# A nanobody against a DUF5678 domain-containing protein

Target, a DUF5678 domain-containing protein from Methanomicrobia: MEEKTELELRLDDKAFEEMREELTKKYPRKWVTIFRGKVISVGDTYDESARKARQEYGEKPMVTRQVVPKGEEKYWIV

Starting nanobody, numbered sequentially along the chain: QVQLQESGGGLVQAGGSLRLSCAASGNIGGIIPMGWYRQAPGKEREFVAAISGFGITLYADSVKGRFTISRDNAKNTVYLQMNSLKPEDTAVYYCASLDTDYWGQGTQVTVSS

Predicted starting complex, target first:
Amino acid sequence: MEEKTELELRLDDKAFEEMREELTKKYPRKWVTIFRGKVISVGDTYDESARKARQEYGEKPMVTRQVVPKGEEKYWIV
Amino acid sequence: QVQLQESGGGLVQAGGSLRLSCAASGNIGGIIPMGWYRQAPGKEREFVAAISGFGITLYADSVKGRFTISRDNAKNTVYLQMNSLKPEDTAVYYCASLDTDYWGQGTQVTVSS
């Protein structure tokens, strides 16, 4: 169960990385939430995006990331 | 409500290849992430490979470069192509959904040296 959740999050994190360039053009500096490999919400803040996703899909393993060029997120990787 | 059925296991010599299939039936609820796990005698079940609905993949280090996971969403089927098989790949292989609690029955893969 936890192993499956970790794998699902890793898949969606990888999906974000593969979409990053496209998303940066479409939603610059927005926050996106990814579930099952798809962007399912977009918000101006982390909380807005995450809450909208939880309202629609409940408490599921989801990835919420800011749409910025690679490298600008180094501060939050810690 | 969802049934997962593995097939394609068998006996093969080291260096050989097998292709496993996992057919999903029932109300699957969309394109969901799927995975392959394996369990050798006396060992814990371990992750082998995973695939998202859109073709993003992950692999365990022990199989990377030798195994390829893929899917055909029109057939609701996930595949595991296993090349360069080694005796240590001998296990029961299970198909599973990642964001739900569905497991297949397992298919035996035996690699003889």

All structures and outcomes here were computed by structure prediction, and none was measured in an assay.

## 1. I32S + D101M

Given I32S + D101M, predicted binding to the target dropped. Ile32 in CDR1 had rested against the target's Arg36, which the smaller serine hardly reached. In CDR3, Asp101 had lain against the target's Met1, whereas methionine only grazed Lys4. New contacts elsewhere apparently did not offset these losses, and the starting design remained the running best.

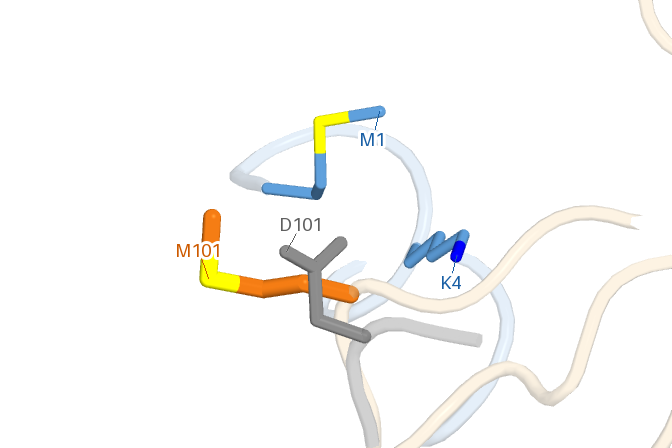
D101M beside target Met1 and Lys4, with the old side chain gray, the new one orange and target residues blue. Dashes in these pictures mark polar contacts in a single prediction; the description keeps to bonds found in a majority of the models.

## 2. P33I + L58D

Bearing P33I + L58D, the binder was predicted to bind far less strongly, and no reliable complex emerged. Pro33 in CDR1 had packed against the target's Glu8, and Leu58 in CDR2 against its Arg10 and Leu11. Aspartate is a poor partner for leucine, and replacing proline may have loosened the loop.

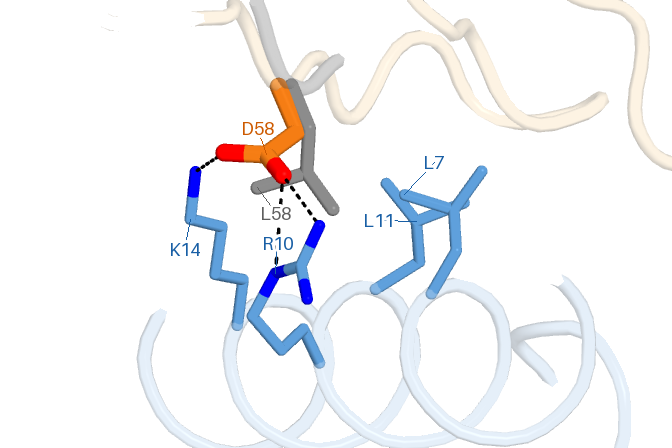
L58D with target Leu7, Arg10, Leu11 and Lys14.

## 3. I56F + A96K + L98M

When I56F + A96K + L98M was introduced, predicted binding weakened greatly, leaving the binder's placement uncertain. Ile56 in CDR2 had lain along a target helix, against Leu11, Lys14, Ala15 and Glu18, while Ala96 and Leu98 in CDR3 made only glancing contact. Phenylalanine may have crowded the helix, or the new lysine may have been repelled by the target's Lys4.

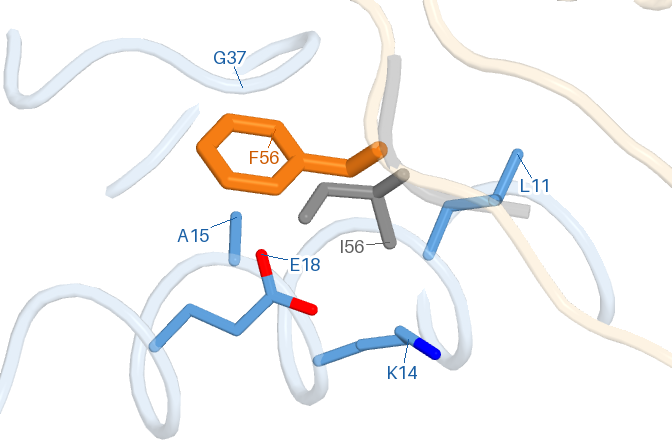
I56F with target Leu11, Lys14, Ala15 and Glu18.

## 4. F54V + D99S

Predicted binding, given F54V + D99S, rose. Valine in CDR2 packed against the target's Gly37 and Lys38, as phenylalanine had. Asp99 in CDR3 had formed a salt bridge with the target's Arg36 but also sat near the like charge of Glu8. Serine gave up the bridge and hydrogen-bonded to Glu8 instead. Relief of repulsion was a plausible cause, although neither substitution was tested alone. This design became the running best.

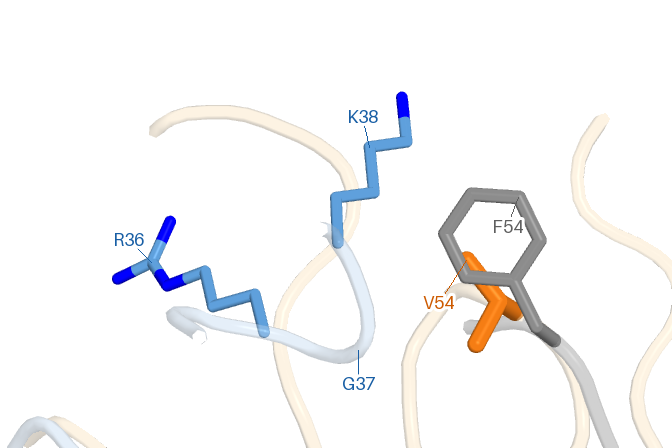
F54V with target Arg36, Gly37 and Lys38.

## 5. A50I + L58Y

Bearing A50I + L58Y, the binder was expected to bind much less strongly and had no dependable placement. In CDR2, Ala50 had just brushed the target's Leu11, while Leu58 packed against Leu11 and Arg10. Enlarging both may have overfilled the space beside this helix.

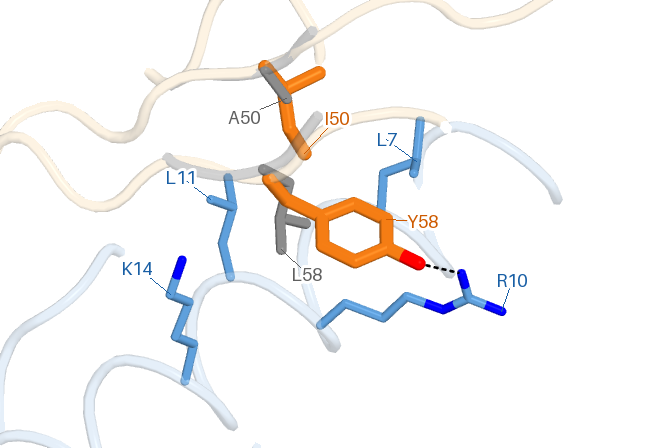
A50I + L58Y with target Leu7, Arg10, Leu11 and Lys14.

## 6. I56W + S99K

With I56W + S99K introduced, computed binding weakened sharply, and no convincing complex formed. Tryptophan put a large ring where Ile56 had fitted against the target helix. Lysine replaced the serine bonded to the target's Glu8; although its charge suited that glutamate, its length or the nearby Arg36 may have counted against it.

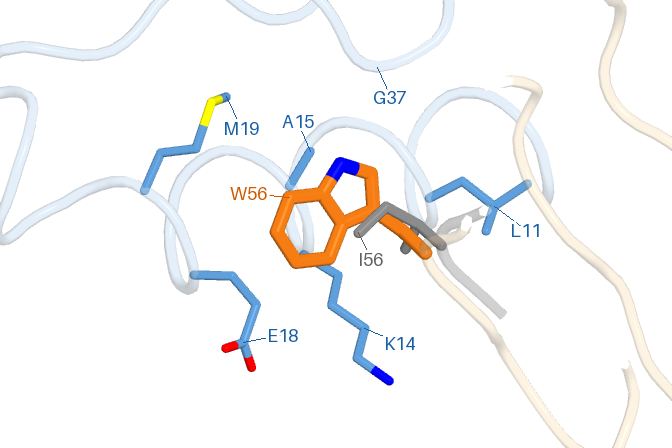
I56W with target Leu11, Lys14, Ala15 and Glu18.

## 7. S97R + D101Y

Given S97R + D101Y, predicted binding fell. In CDR3, Arg97 kept the backbone hydrogen bond to the target's Lys4, and Tyr101 lay against Met1 as aspartate had. The losses came elsewhere: the binder's Ile32 left the target's Arg36, and Ser99 no longer bonded to Glu8. The larger side chains may have shifted the loops.

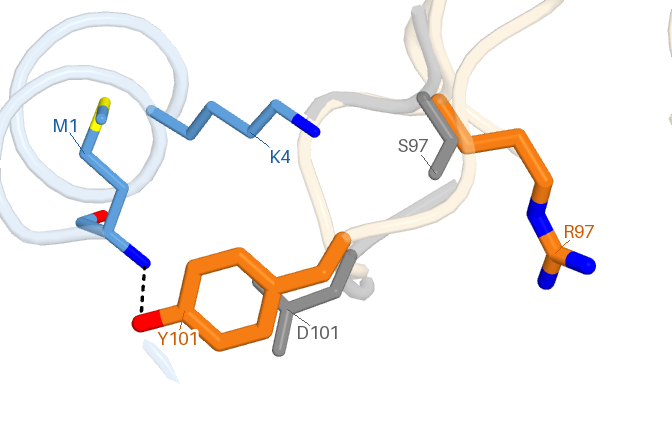
S97R + D101Y with target Met1 and Lys4.

## 8. I32D + V54R + I56T

Carrying I32D + V54R + I56T, the binder was predicted to bind less strongly. Asp32 turned packing against the target's Arg36 into a salt bridge, and Thr56 traded contact with Ala15 for a hydrogen bond to Glu18. Arg54, however, kept Gly37 but lost Lys38, perhaps through repulsion between positive charges. The bond from the binder's Ser99 to the target's Glu8 also disappeared. The fourth design remained the running best.

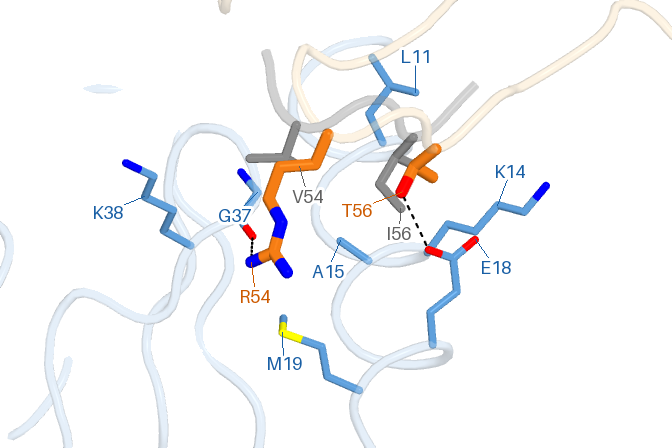
V54R + I56T with target Leu11, Lys14, Glu18, Gly37 and Lys38.

## 9. I32L + L98F

When I32L + L98F was introduced, binding was predicted to weaken. Phe98 added the target's Leu11 to the contacts that leucine had made with Lys4 and Leu7, and framework Tyr37 reached the target's Glu3. Yet Leu32 scarcely met Arg36, where isoleucine had packed, suggesting that extra hydrophobic contact did not make up for a looser hold on that arginine.

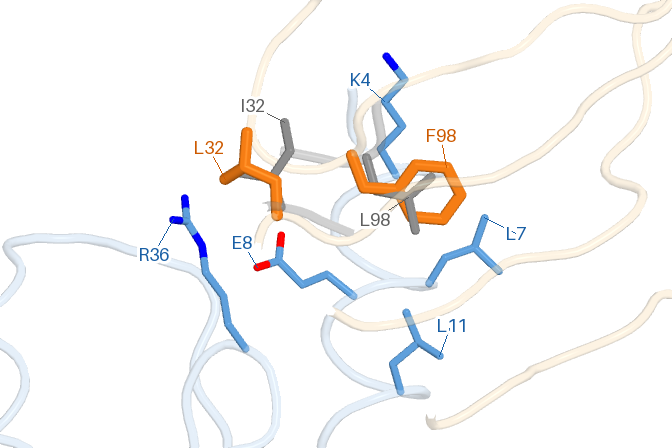
I32L + L98F with target Lys4, Leu7, Leu11 and Arg36.

## 10. A96Q + S97W + D101M

Modelled binding, given A96Q + S97W + D101M, dropped steeply. Gln96 packed against the target's Lys4, which alanine had only skimmed, but Trp97 lost the backbone hydrogen bond to it and Met101 made no lasting contact. The binder's Leu98 and Trp103 also came away from Lys4, so the added bulk probably disturbed how CDR3 enclosed that lysine.

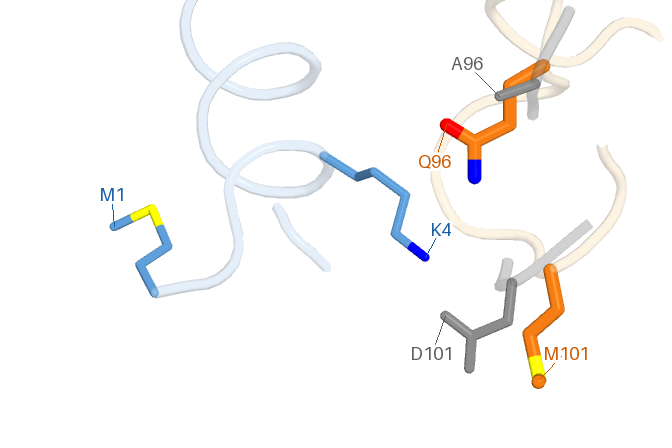
A96Q + D101M with target Met1 and Lys4.

## 11. I31T + I32D

Bearing I31T + I32D, the binder was predicted to bind more strongly. Asp32 replaced isoleucine's packing with a salt bridge to the target's Arg36, while position 31 stayed at the margin of that residue. The binder's Tyr102 gained a backbone hydrogen bond to the target's Lys4, and Ser99 lost its bond to Glu8. Charge pairing was the likeliest benefit, though the same bridge had not sufficed in the eighth design. This became the running best.

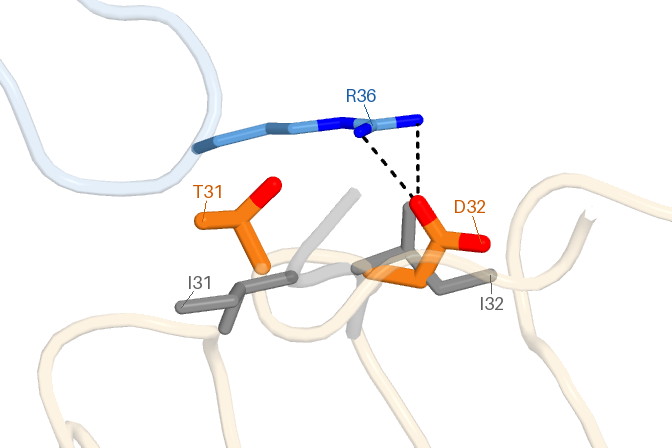
I31T + I32D with target Arg36.

## 12. P33R + S99A

With P33R + S99A introduced, predicted binding weakened greatly. In the running best, Pro33 packed against the target's Glu8 and Arg36, and Ser99 now hydrogen-bonded to Arg36. Arg33 formed salt bridges with the target's Glu8 and Asp12, but Ala99 had no hydroxyl to offer. The binder also lost the Asp32 bridge to Arg36 and the packing of Ala50 and Ser52 against Leu11. The new ion pairs seemed to come at the expense of the surrounding fit.

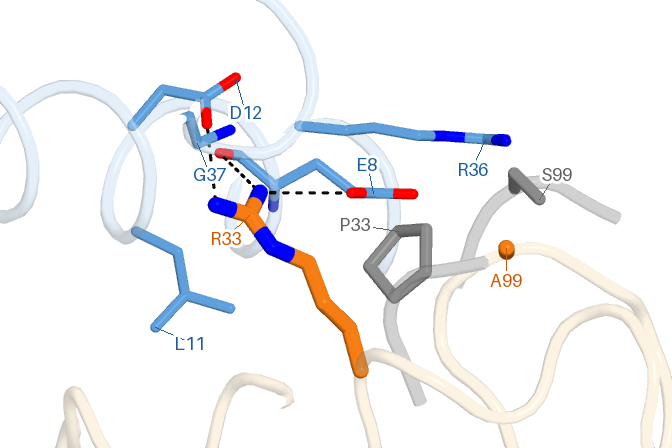
P33R + S99A with target Glu8, Leu11, Asp12 and Arg36.

## 13. G29D + I56T

Given G29D + I56T, predicted binding stayed about level. Asp29 in CDR1 only brushed the target's Arg36, where glycine had made no stable contact. Thr56 kept the target's Leu11 and Lys14 and exchanged Ala15 for a hydrogen bond to Glu18, while the binder's Ser52 left Leu11. Gains and losses may have cancelled, and the running best was unchanged.

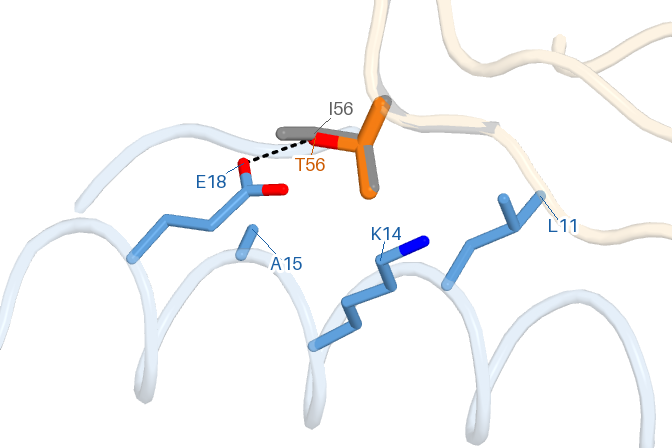
I56T with target Leu11, Lys14, Ala15 and Glu18.

## 14. G30P + I56T + T100S

Bearing G30P + I56T + T100S, the binder was expected to bind more strongly. Thr56 again bonded to the target's Glu18, and the binder's Ser52 again left Leu11. Ser100 retained threonine's backbone hydrogen bond to the target's Lys4, and position 30 made no consistent contact before or after. The contacts therefore did not explain the advantage over the previous design, although proline may have stiffened CDR1. This became the running best.

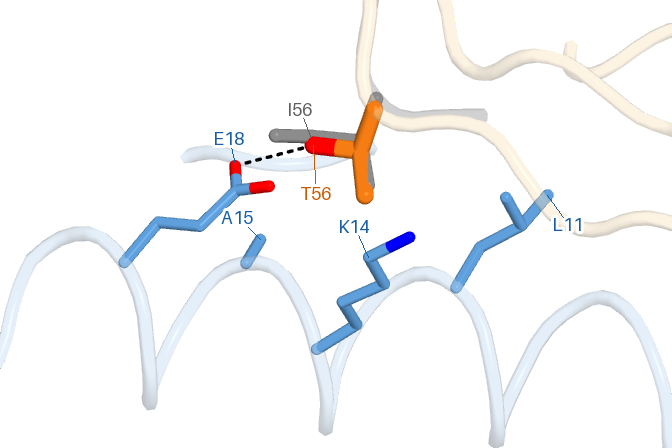
I56T with target Leu11, Lys14, Ala15 and Glu18.

## 15. S97R + S100L

When S97R + S100L was introduced, computed binding weakened sharply. Leu100 preserved its backbone hydrogen bond to the target's Lys4, but Arg97 lost its own, and the binder's Ser99 stopped bonding to Arg36. Fresh packing by the binder's Thr31 and Tyr37 evidently did not compensate. A long, positive side chain again seemed ill suited to this part of CDR3.

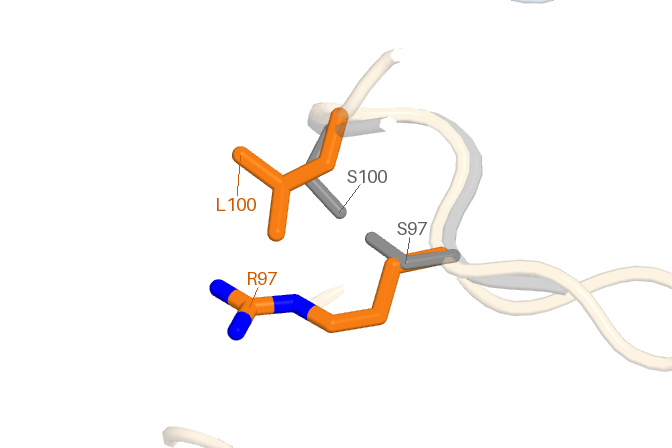
S97R + S100L, with no target residue near enough to be drawn.

## 16. S99Y + S100N

Predicted binding, given S99Y + S100N, fell steeply. Tyr99 hydrogen-bonded to the target's Arg36, as serine had, and also packed against it, while Asn100 kept the backbone bond to Lys4. However, the binder's Thr31 lost a hydrogen bond to Arg36, and Pro33 lost its packing there. The ring may have displaced CDR1 from their shared partner.

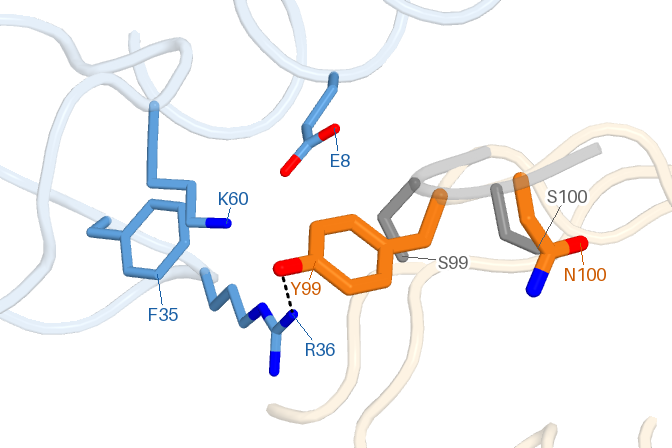
S99Y + S100N with target Glu8, Phe35, Arg36 and Lys60.

## 17. V54L + L58T

Carrying V54L + L58T, the binder was predicted to bind far less strongly. Leu54 kept the target's Lys38 but lost Gly37, and Thr58 still met Arg10 and Leu11. Framework Tyr37 and Arg45 gained contacts at the target's N-terminus, and Ser52 returned to its Leu11. These changes did not readily explain so large a drop, though threonine offered less hydrophobic surface than leucine.

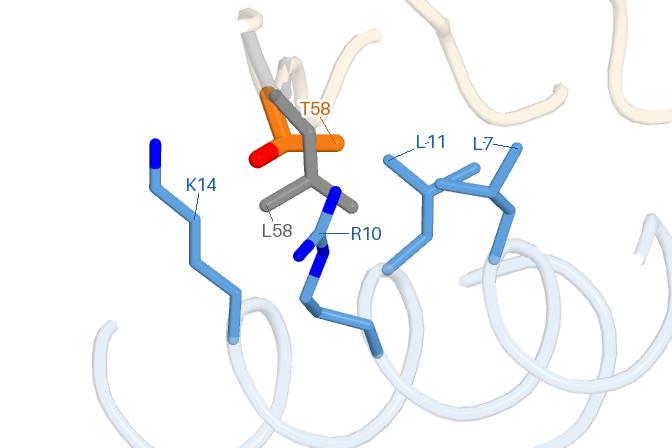
L58T with target Leu7, Arg10, Leu11 and Lys14.

## 18. P33L + L98D

With P33L + L98D introduced, predicted binding weakened greatly, and the complex could not be modelled reliably. Pro33 had packed against the target's Glu8 and Arg36, and Leu98 against its Lys4 and Leu7. Aspartate brought a charge close to hydrophobic Leu7 and acidic Glu8, a probable penalty that could not be separated from the loss of proline.

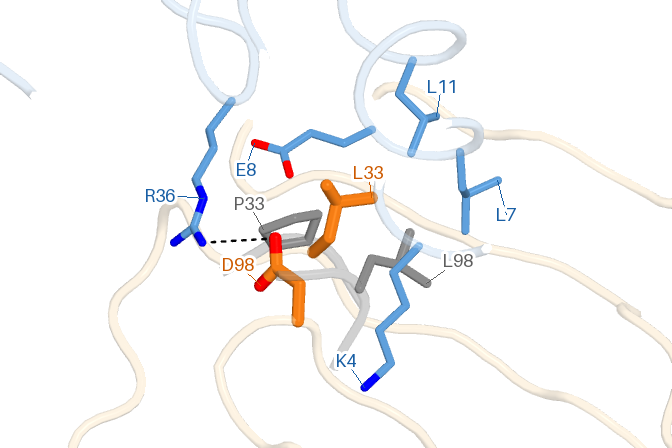
P33L + L98D with target Lys4, Leu7, Glu8, Leu11 and Arg36.

## 19. P33T + L58G

Given P33T + L58G, predicted binding dropped sharply, with no trustworthy placement on the target. Glycine removed the side chain that had covered the target's Arg10 and Leu11, and threonine replaced the rigid ring beside its Glu8 and Arg36. Either change could have undermined the fit.

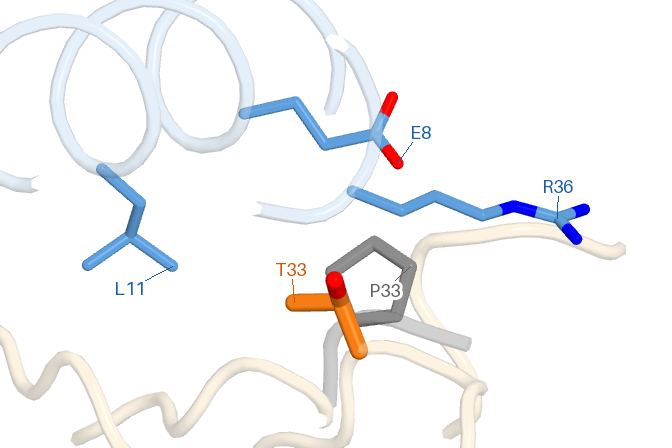
P33T with target Glu8, Leu11 and Arg36.

## The resulting design

The fourteenth design was the best overall, carrying G30P + I31T + I32D + F54V + I56T + D99S + T100S. It was predicted to bind far more strongly than the starting nanobody, through a confidently modelled interface.

Final sequence: QVQLQESGGGLVQAGGSLRLSCAASGNIGPTDPMGWYRQAPGKEREFVAAISGVGTTLYADSVKGRFTISRDNAKNTVYLQMNSLKPEDTAVYYCASLSSDYWGQGTQVTVSS

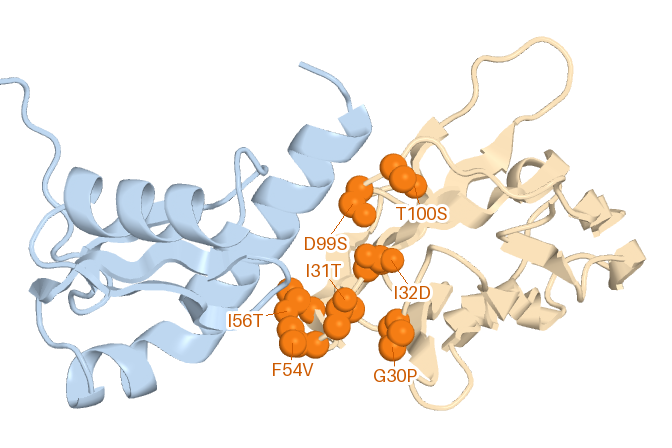
The whole final complex, with the target pale blue, the binder pale orange and side chains that differ from the start as orange spheres.

## What the target wants from a binder

The predictions favored compact polar partners around the target's Arg36: Asp32 for a salt bridge, and Thr31 and Ser99 for hydrogen bonds, with Pro33 packed alongside. A small neutral residue at 99 also avoided placing a like charge beside the target's Glu8.

Along the target helix, they favored hydrophobic cover for Leu7 and Leu11 from the binder's Phe47, Ala50, Leu58 and Leu98. Thr56 combined packing with a bond to the target's Glu18, Thr57 held Lys14 through a backbone bond, and Val54 sufficed against Gly37 and Lys38. The target's Lys4 was held by backbone bonds from Ser97 and Ser100 and by packing from Leu98 and Trp103.

The predictions disfavored every design that replaced the binder's Pro33 or Leu58, placed an aromatic ring at 56, or put a large side chain at 96, 97 or 99. Because substitutions always came in groups, these are patterns rather than isolated effects. Overall, the favored changes used small side chains to add polar contacts while preserving the existing fit.